# Fitting a nanobody to an archaeal eS6

A protein surface that mixes greasy and charged side chains poses an awkward problem: a binder has to cover the first kind without stranding the second away from water. This site on eS6, a small ribosomal subunit protein from the Asgard archaea, was such a surface, with isoleucines and a leucine scattered among glutamates, serines and threonines on a helix, loops and strands.

Target sequence: MKIVINDPKLGKSLQKEVSEEKIRSLIGLKIGETISGTIFEYQGYEFKISGGSDSDGVPMRPDVHGGIRKRLFVSKGPGFKPAKLKRKGIRKKKMIRGNIITEDIAQINLIITKWGKEPIFKVEKKPKEKKSKK

Starting nanobody (VHH): EVQLVESGGGLVQPGGSLRLSCTASGMDISNELVGWYRQAPGNQRELAATITILDVPVYADSVKGRFTISRDKNTVYLQMNSLKPEDTAVYYCHLLLRGRDRKLNEYWGQGTQVTVSS

Predicted starting complex, target first:
Amino acid sequence: MKIVINDPKLGKSLQKEVSEEKIRSLIGLKIGETISGTIFEYQGYEFKISGGSDSDGVPMRPDVHGGIRKRLFVSKGPGFKPAKLKRKGIRKKKMIRGNIITEDIAQINLIITKWGKEPIFKVEKKPKEKKSKK
Amino acid sequence: EVQLVESGGGLVQPGGSLRLSCTASGMDISNELVGWYRQAPGNQRELAATITILDVPVYADSVKGRFTISRDKNTVYLQMNSLKPEDTAVYYCHLLLRGRDRKLNEYWGQGTQVTVSS
Repeated sequence: MKIVINDPKLGKSLQKEVSEEKIRSLIGLKIGETISGTIFEYQGYEFKISGGSDSDGVPMRPDVHGGIRKRLFVSKGPGFKPAKLKRKGIRKKKMIRGNIITEDIAQINLIITKWGKEPIFKVEKKPKEKKSKK
Repeated sequence: EVQLVESGGGLVQPGGSLRLSCTASGMDISNELVGWYRQAPGNQRELAATITILDVPVYADSVKGRFTISRDKNTVYLQMNSLKPEDTAVYYCHLLLRGRDRKLNEYWGQGTQVTVSS
């Protein structure tokens, strides 16, 4: 099971494998809620739940209430056949999931809202390389 | 301000049982994320068990089948059976208040020592 952490200040994301119980402990929370980073071993951090997907890859949507899967239908407009190109603007029925974390959720997307002491992104070697040559 | 009062730790032989309690004085924790973390010497604090806001118990693999978490209005319990020396740690009650405002409030008990020793 995975979490995706987005740092909006750095414009970076990383994906981390986490044990199943860490995701399951968040059952009942919604997209938009804030959690402590302690459960993922990022003490001092706070995260906002920005999204997720279930074990079949069906994405959660913040605007769909509940913990259910639902098919949102989009139709192709008449005459809108981008004959050679494709995917842009394709409208078909898509399976989506509501905004509540349930037992089926396998990935949670997080946005950092409060930064802890320990950097999450490895490229922060510079601060330690300050060397200050003490 | 929430105060968490833990009890029930102690010394027990392998195969023994202990029951931990954590009371959030004056607060209904039925809809909050609450549980137990533990920290052995030299290790990071790790999740042992939690109850989700939907009353679903969740356990770390290392304790599954041996520990049972439960709660009532203001108290969370951890029944620990078939204790092993590897369960020796300080056990911390953890409460995460969600959605009260935009500020997340995380609370920890002071910890109760559990020692499993032959």

None of these binders was made or tested, and all structures and binding effects are predictions. Residues are numbered sequentially along each chain, without an antibody numbering scheme.

At the start, the binder's CDR2 lay across the target's helix (E21, R24, S25) and the following loop (I27, G28, L29). CDR3 covered the target strand from E33 to S36, while framework residues Y37 and W108 leaned on target T38. A script chose the replacements, each time modifying the best design so far, called the parent.

## The CDR loops around target S25

The first design combined L33F and E106Q. Binder L33 had only grazed target S25, while E106 had hydrogen-bonded to target S36. The pair was predicted to bind much more loosely, and no reliable binding geometry emerged. The ring may have crowded its neighbors, or the amide may have been a poorer partner for serine. The starting sequence remained the parent.

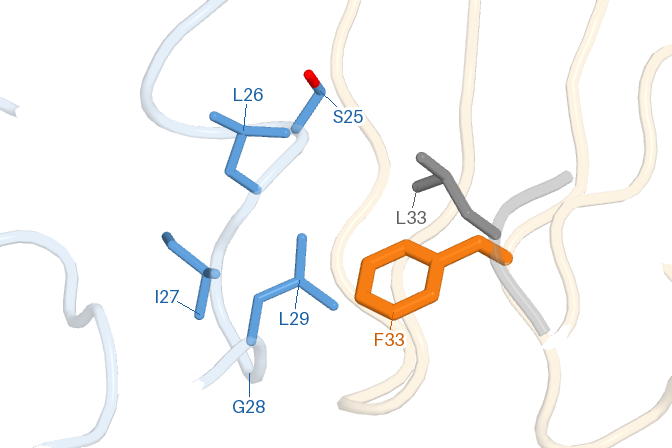
L33F near target residues S25 to L29, with the old side chain in gray, the new one in orange and the target's residues in blue. Throughout, dashed lines are the polar contacts of just the one model drawn; the discussion ignores those that don't recur across predictions.

Next came T50N with L54F. Binder T50 had rested against target S25, and L54 against I27 and G28. Under these replacements, the modelled interface became stronger. N50 kept its packing and added a hydrogen bond to S25, while F54 reached beyond the leucine's contacts to target I100. An amide suits a hydroxyl and a broad ring suits a greasy patch, so either could have helped. Both were carried forward in the new parent.

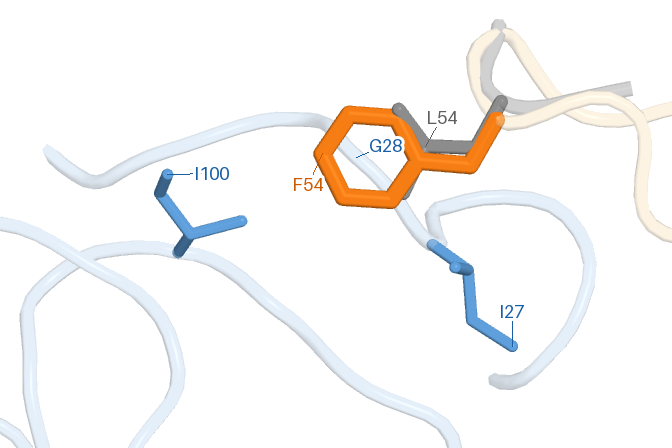
L54F beside target I27, G28 and I100.

## CDR2 along the helix and loop

T52A and Y59R replaced a threonine nestled against target S25 and I27 and a tyrosine at the fringe of target E21. Set against the parent, this variant was a far weaker predicted binder. It had no dependable placement on the target. Alanine probably left a gap, though the arginine could also have been responsible.

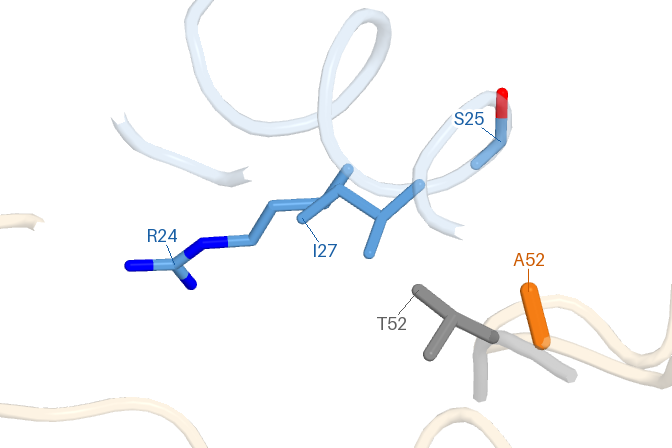
T52A with target R24, S25 and I27.

V58I added one carbon to a valine that sat against target E21 and R24. Computed binding dropped sharply. With no trustworthy complex to inspect, the reason was uncertain, but the space against the helix may have fitted valine too closely to accept another shape.

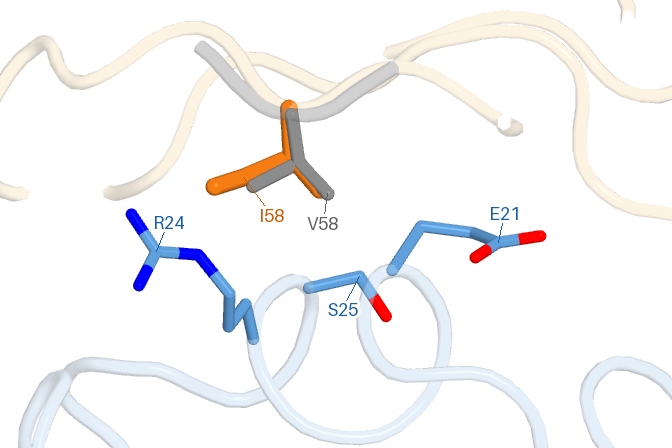
V58I next to target E21, R24 and S25.

I53D put a carboxylate where isoleucine had covered target G28 and L29. Predicted recognition of the target was much poorer, and the binder found no convincing position. Aspartate offers little surface to a leucine, and its charge was probably unwelcome with target E33 in the neighborhood.

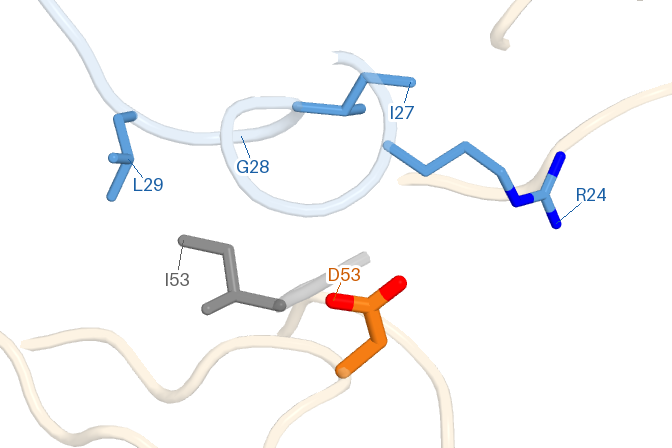
I53D with target R24, I27, G28 and L29.

P57L was then paired with Y59R. The binder's proline had just brushed target R24, as its tyrosine had E21. Judged against the parent, the pair greatly diminished predicted binding and left the docking unresolved. Such marginal contacts did not explain the loss, although Y59R had now appeared in two very poor designs.

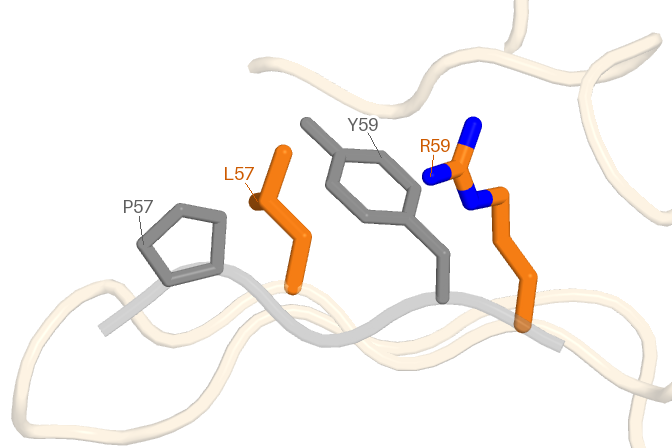
Y59R and P57L, with no target residue close enough to be drawn.

T52S removed only a methyl group from the threonine lying against target S25 and I27. This binder was expected to hold the target far more loosely, and it could not be placed with confidence. Serine retained the hydroxyl, so the loss suggested that threonine's methyl mattered, either for packing or for shaping the loop. Alanine had lacked that branch too.

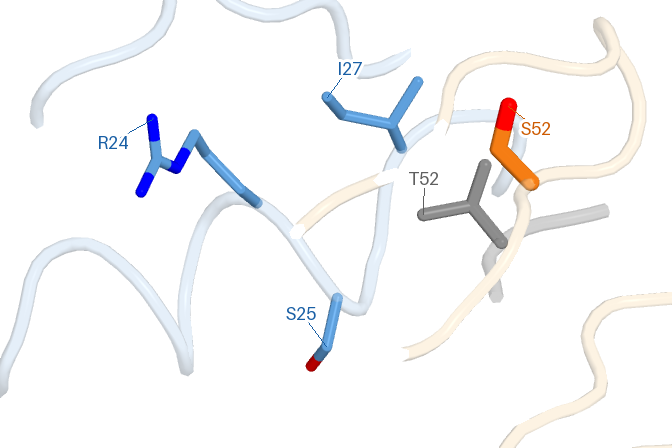
T52S among target R24, S25 and I27.

## The helix and the strand

Y59F and L104V altered both sides of the site. Binder Y59 had skimmed target E21, while L104 in this parent touched target L29, E33 and I35 and made a backbone-to-backbone hydrogen bond with T34. The predicted interface became much weaker, with no settled arrangement. Valine may have been too short to reach those side chains, but the tyrosine's missing hydroxyl could not be ruled out.

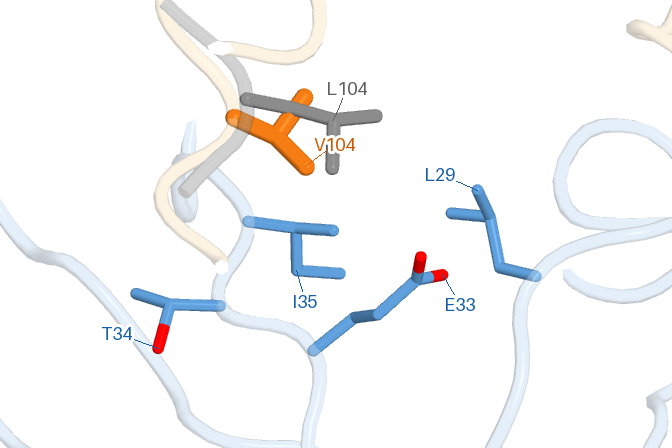
L104V facing target L29, E33, T34 and I35.

V58T kept roughly the shape of the valine against target E21 and R24, exchanging a methyl for a hydroxyl. The variant was a much weaker binder in the model and yielded no credible complex. Together with the isoleucine result, this suggested that the position needed both valine's size and its nonpolar character. Even charged target residues have carbon stems that can make greasy contacts.

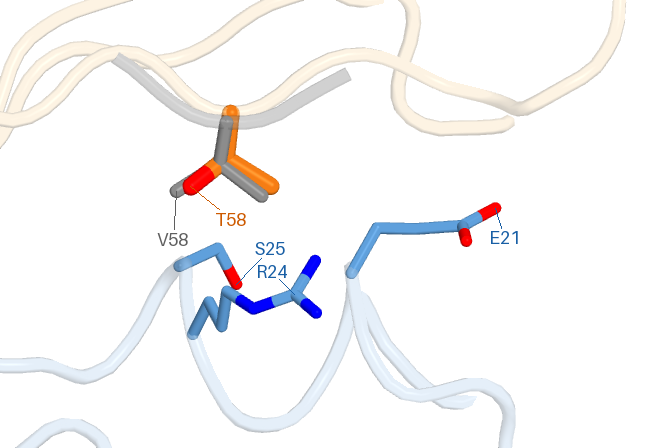
V58T beside target E21, R24 and S25.

The next design carried E32N and I53L. Binder E32 had no lasting contact with the target, and I53 lay on target G28 and L29. Modelled binding held about steady. N32 stayed clear of the target, while L53 kept the packing and formed a backbone-to-backbone hydrogen bond with target I27. Elsewhere, binder E106 lost a hydrogen bond to target T38. Leucine seemed an adequate cover for the loop, but the parent was retained.

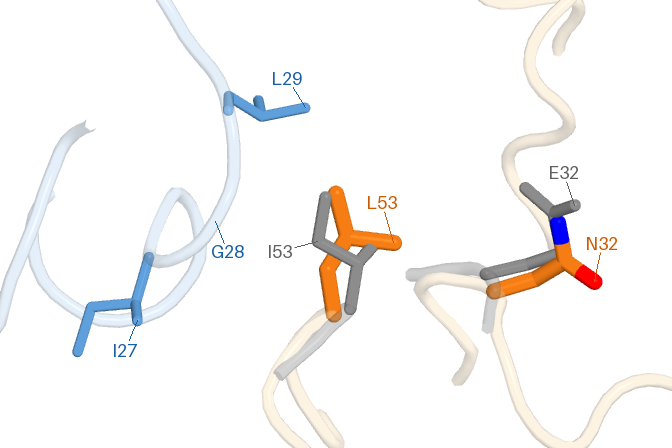
I53L and E32N, with target I27, G28 and L29.

## The margins of the interface

L33A and L96I changed two peripheral leucines. Binder L33 had lightly touched target S25 and L26, and L96 had no consistent target contact in this parent. Computed recognition was far poorer, with no clear binding mode. The contacts offered little explanation, though either leucine might have supported the nanobody's own loops.

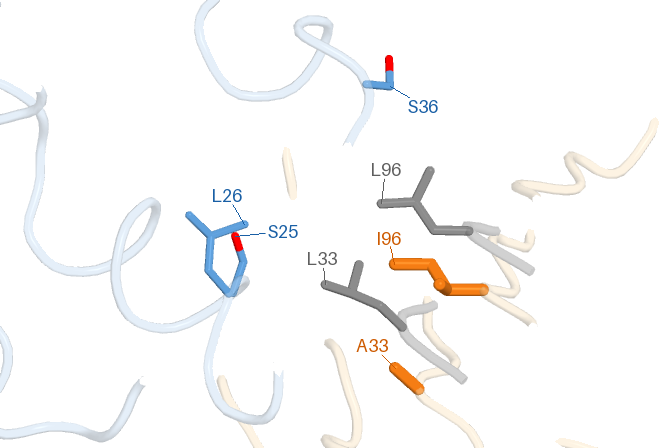
L96I and L33A, with target S25, L26 and S36.

S30R came together with P57L. Binder S30 had made no stable target contact, and P57 had only skirted target R24. Compared with the parent, the pair improved predicted binding. R30 remained off the target and L57 still only grazed R24, so neither explained the gain directly. Elsewhere, binder Y37 settled onto target I39 and R98 hydrogen-bonded to the backbone of target G28, although binder E46 came near the like-charged target E41.

A small shift in the binder's seating may have been responsible. Both replacements entered the new parent, and the tolerance of leucine here cast more suspicion on Y59R in the earlier pairing.

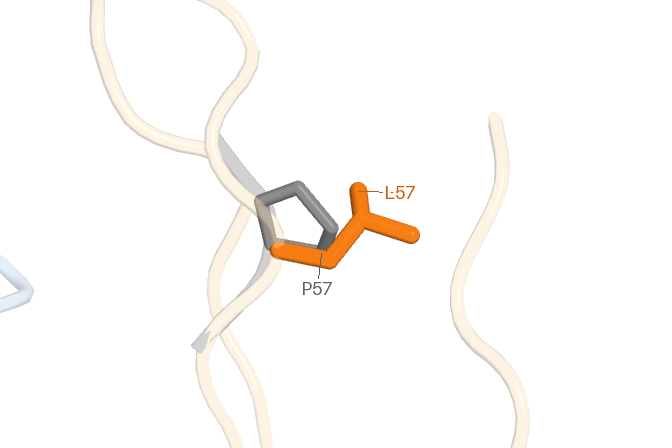
P57L, with no target residue near enough to appear.

## CDR3 and its CDR2 neighbors

F54H and R102D replaced the ring covering target I27, G28 and I100 and an arginine that lay along target G32 and E33, bonded backbone to backbone with T34. The design was predicted to bind much more loosely and had no reliable pose. Histidine is a more polar cover for isoleucines, and aspartate brought negative charge toward E33, so either could have done the damage.

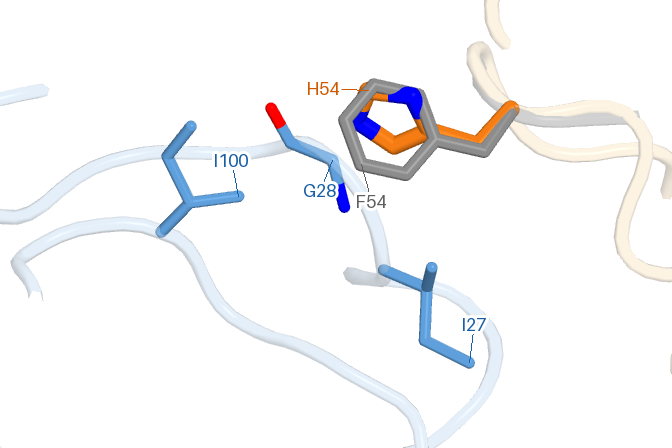
F54H laid onto the parent's pose, with target I27, G28 and I100.

V58A was combined with R102F. The valine had met target E21 and R24, and the arginine had its contacts with G32, E33 and T34. The computed interface became far weaker. A58 touched R24 and S25 instead of E21, while F102 kept E33 and the T34 backbone bond but lost G32.

CDR2 also rearranged. Binder N50 traded its hydrogen bond to target S25 for one to that residue's backbone, and V56 and L57 engaged target R24. Meanwhile binder L47 left target E21, and I53 left target L29. The smaller alanine may have let the loop slide, though its effect could not be separated from the phenylalanine's.

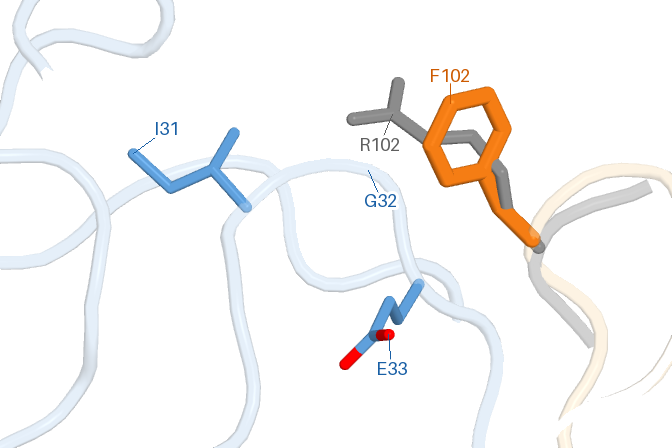
R102F near target I31, G32 and E33.

V56M and L104Y enlarged two nonpolar contacts. Binder V56 had rested on target I27, and L104 on L29, E33 and I35, with its backbone bonded to T34. Against the parent, the variant was a far weaker predicted binder, lacking any well-defined complex. Either larger side chain may have been a poor fit. Both shrinking and enlarging L104 had now accompanied large losses, though always with a second replacement.

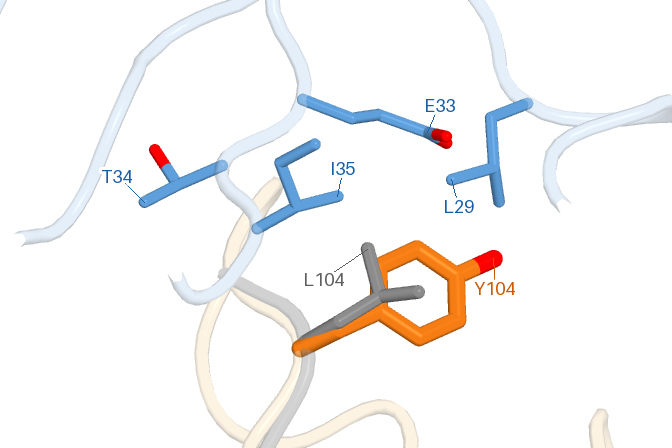
L104Y with target L29, E33, T34 and I35.

## Binder position 53 and the target loop

I53R put a long, positively charged side chain in place of the isoleucine on target G28 and L29. Binding rose in the model. R53 preserved that packing and formed a salt bridge with target E33. Binder R98 gave up its own salt bridge to E33 and its hydrogen bond to G28. Binder R45 gained contact with target T38 and L104 with T34, while R102 exchanged its backbone-to-backbone bond for a different hydrogen bond to T34.

Arginine probably suited the spot because its carbon stem could cover the loop while its tip reached the glutamate, a reading consistent with the poor showing of aspartate. This design became the parent.

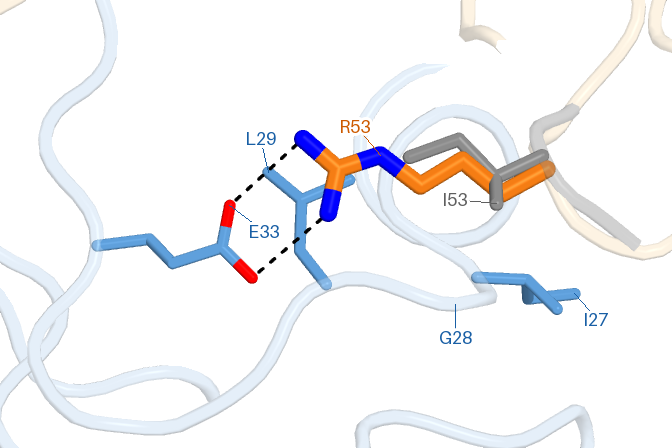
I53R with target I27, G28, L29 and E33.

R53N and R102Q exchanged two arginines for neutral amides. Binder R53 had covered target G28 and L29 and paired with E33, while R102 had hydrogen-bonded to T34 and sat near the like-charged target K48. Predicted recognition was much poorer. N53 reached only G28, and Q102 lay on G32 and E33. Binder Y37 also lost target I39, and N50 lost its hydrogen bond to target S25. Asparagine was probably too short to do arginine's work, but the glutamine may have shared the blame.

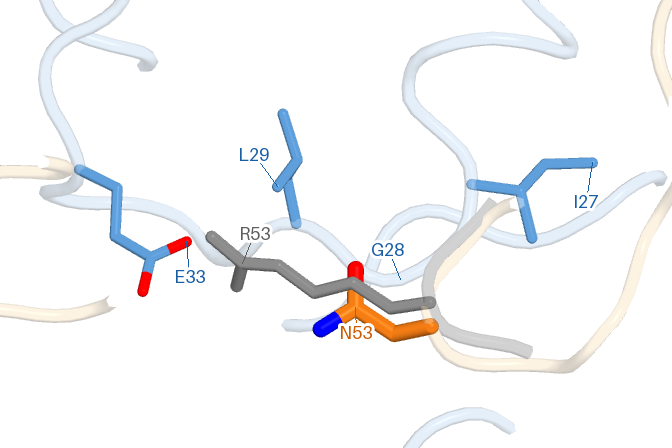
R53N beside target I27, G28, L29 and E33.

R53I with V58I restored the original isoleucine in place of the arginine on target G28, L29 and E33, and enlarged the valine against target E21 and R24. Judged against the parent, the pair greatly reduced predicted binding and gave no secure placement. Isoleucine could not form the salt bridge, but it had served in earlier parents. V58I, already very costly on its own, was the likelier main cause.

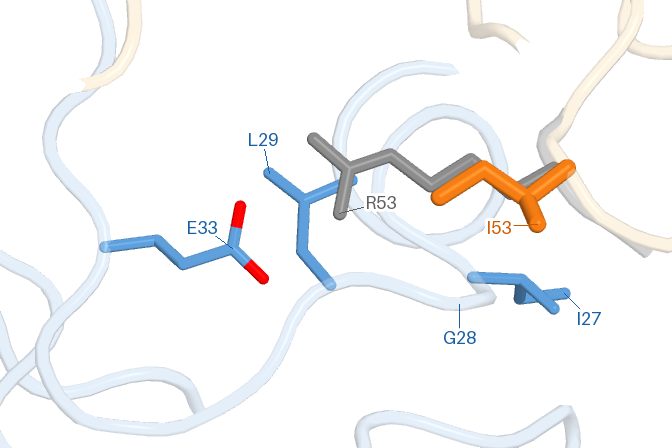
R53I laid onto the parent's pose, with target I27, G28, L29 and E33.

## The whole interface

The best design was the one produced by I53R, carrying S30R, T50N, I53R, L54F and P57L. It was predicted to bind far better than the starting nanobody, with a confidently modelled interface.

Final sequence: EVQLVESGGGLVQPGGSLRLSCTASGMDIRNELVGWYRQAPGNQRELAANITRFDVLVYADSVKGRFTISRDKNTVYLQMNSLKPEDTAVYYCHLLLRGRDRKLNEYWGQGTQVTVSS

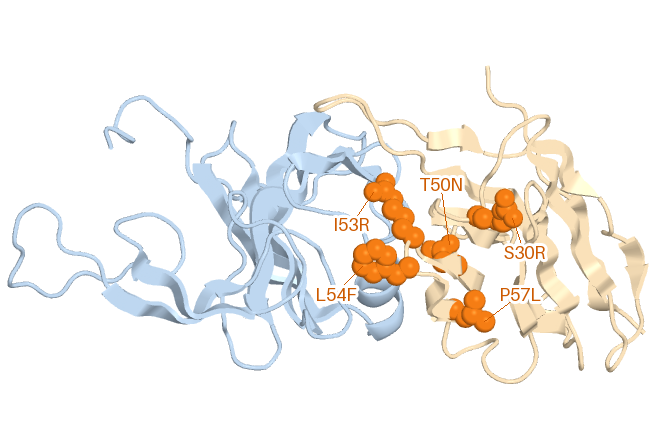
The final complex, with the target in pale blue, the binder in pale orange and the side chains that differ from the start as orange spheres.

## What this target wants

The predictions favored a closely fitted CDR2. Against the target helix, that meant threonine at binder position 52 and valine at 58, where even conservative single replacements were costly. On the target loop, they favored a side chain at 53 long enough to cover G28 and L29, ideally arginine reaching on to E33. An amide at 50 for target S25 and an aromatic ring at 54 for target I27 and I100 were favored as a pair, as were R30 and L57, whose benefit appeared indirect.

The rest of the modelled interface relied on binder V56 against target I27, and on R102, L104 and E106 supplying hydrogen bonds and nonpolar cover along target T34 to S36. Framework residues Y37, Q44, R45 and W108 met target T38, I39 and E41. Like-charge pairings remained between binder D61 and target E21, binder E46 and target E41, and binder R102 and target K48, with no evidence that relieving them would help.

The predictions argued most clearly against negative charge at binder position 53, trimming T52, and changing the size or polarity of V58. They also advised caution at binder L33, Y59, R102 and L104, although those losses all came from paired replacements.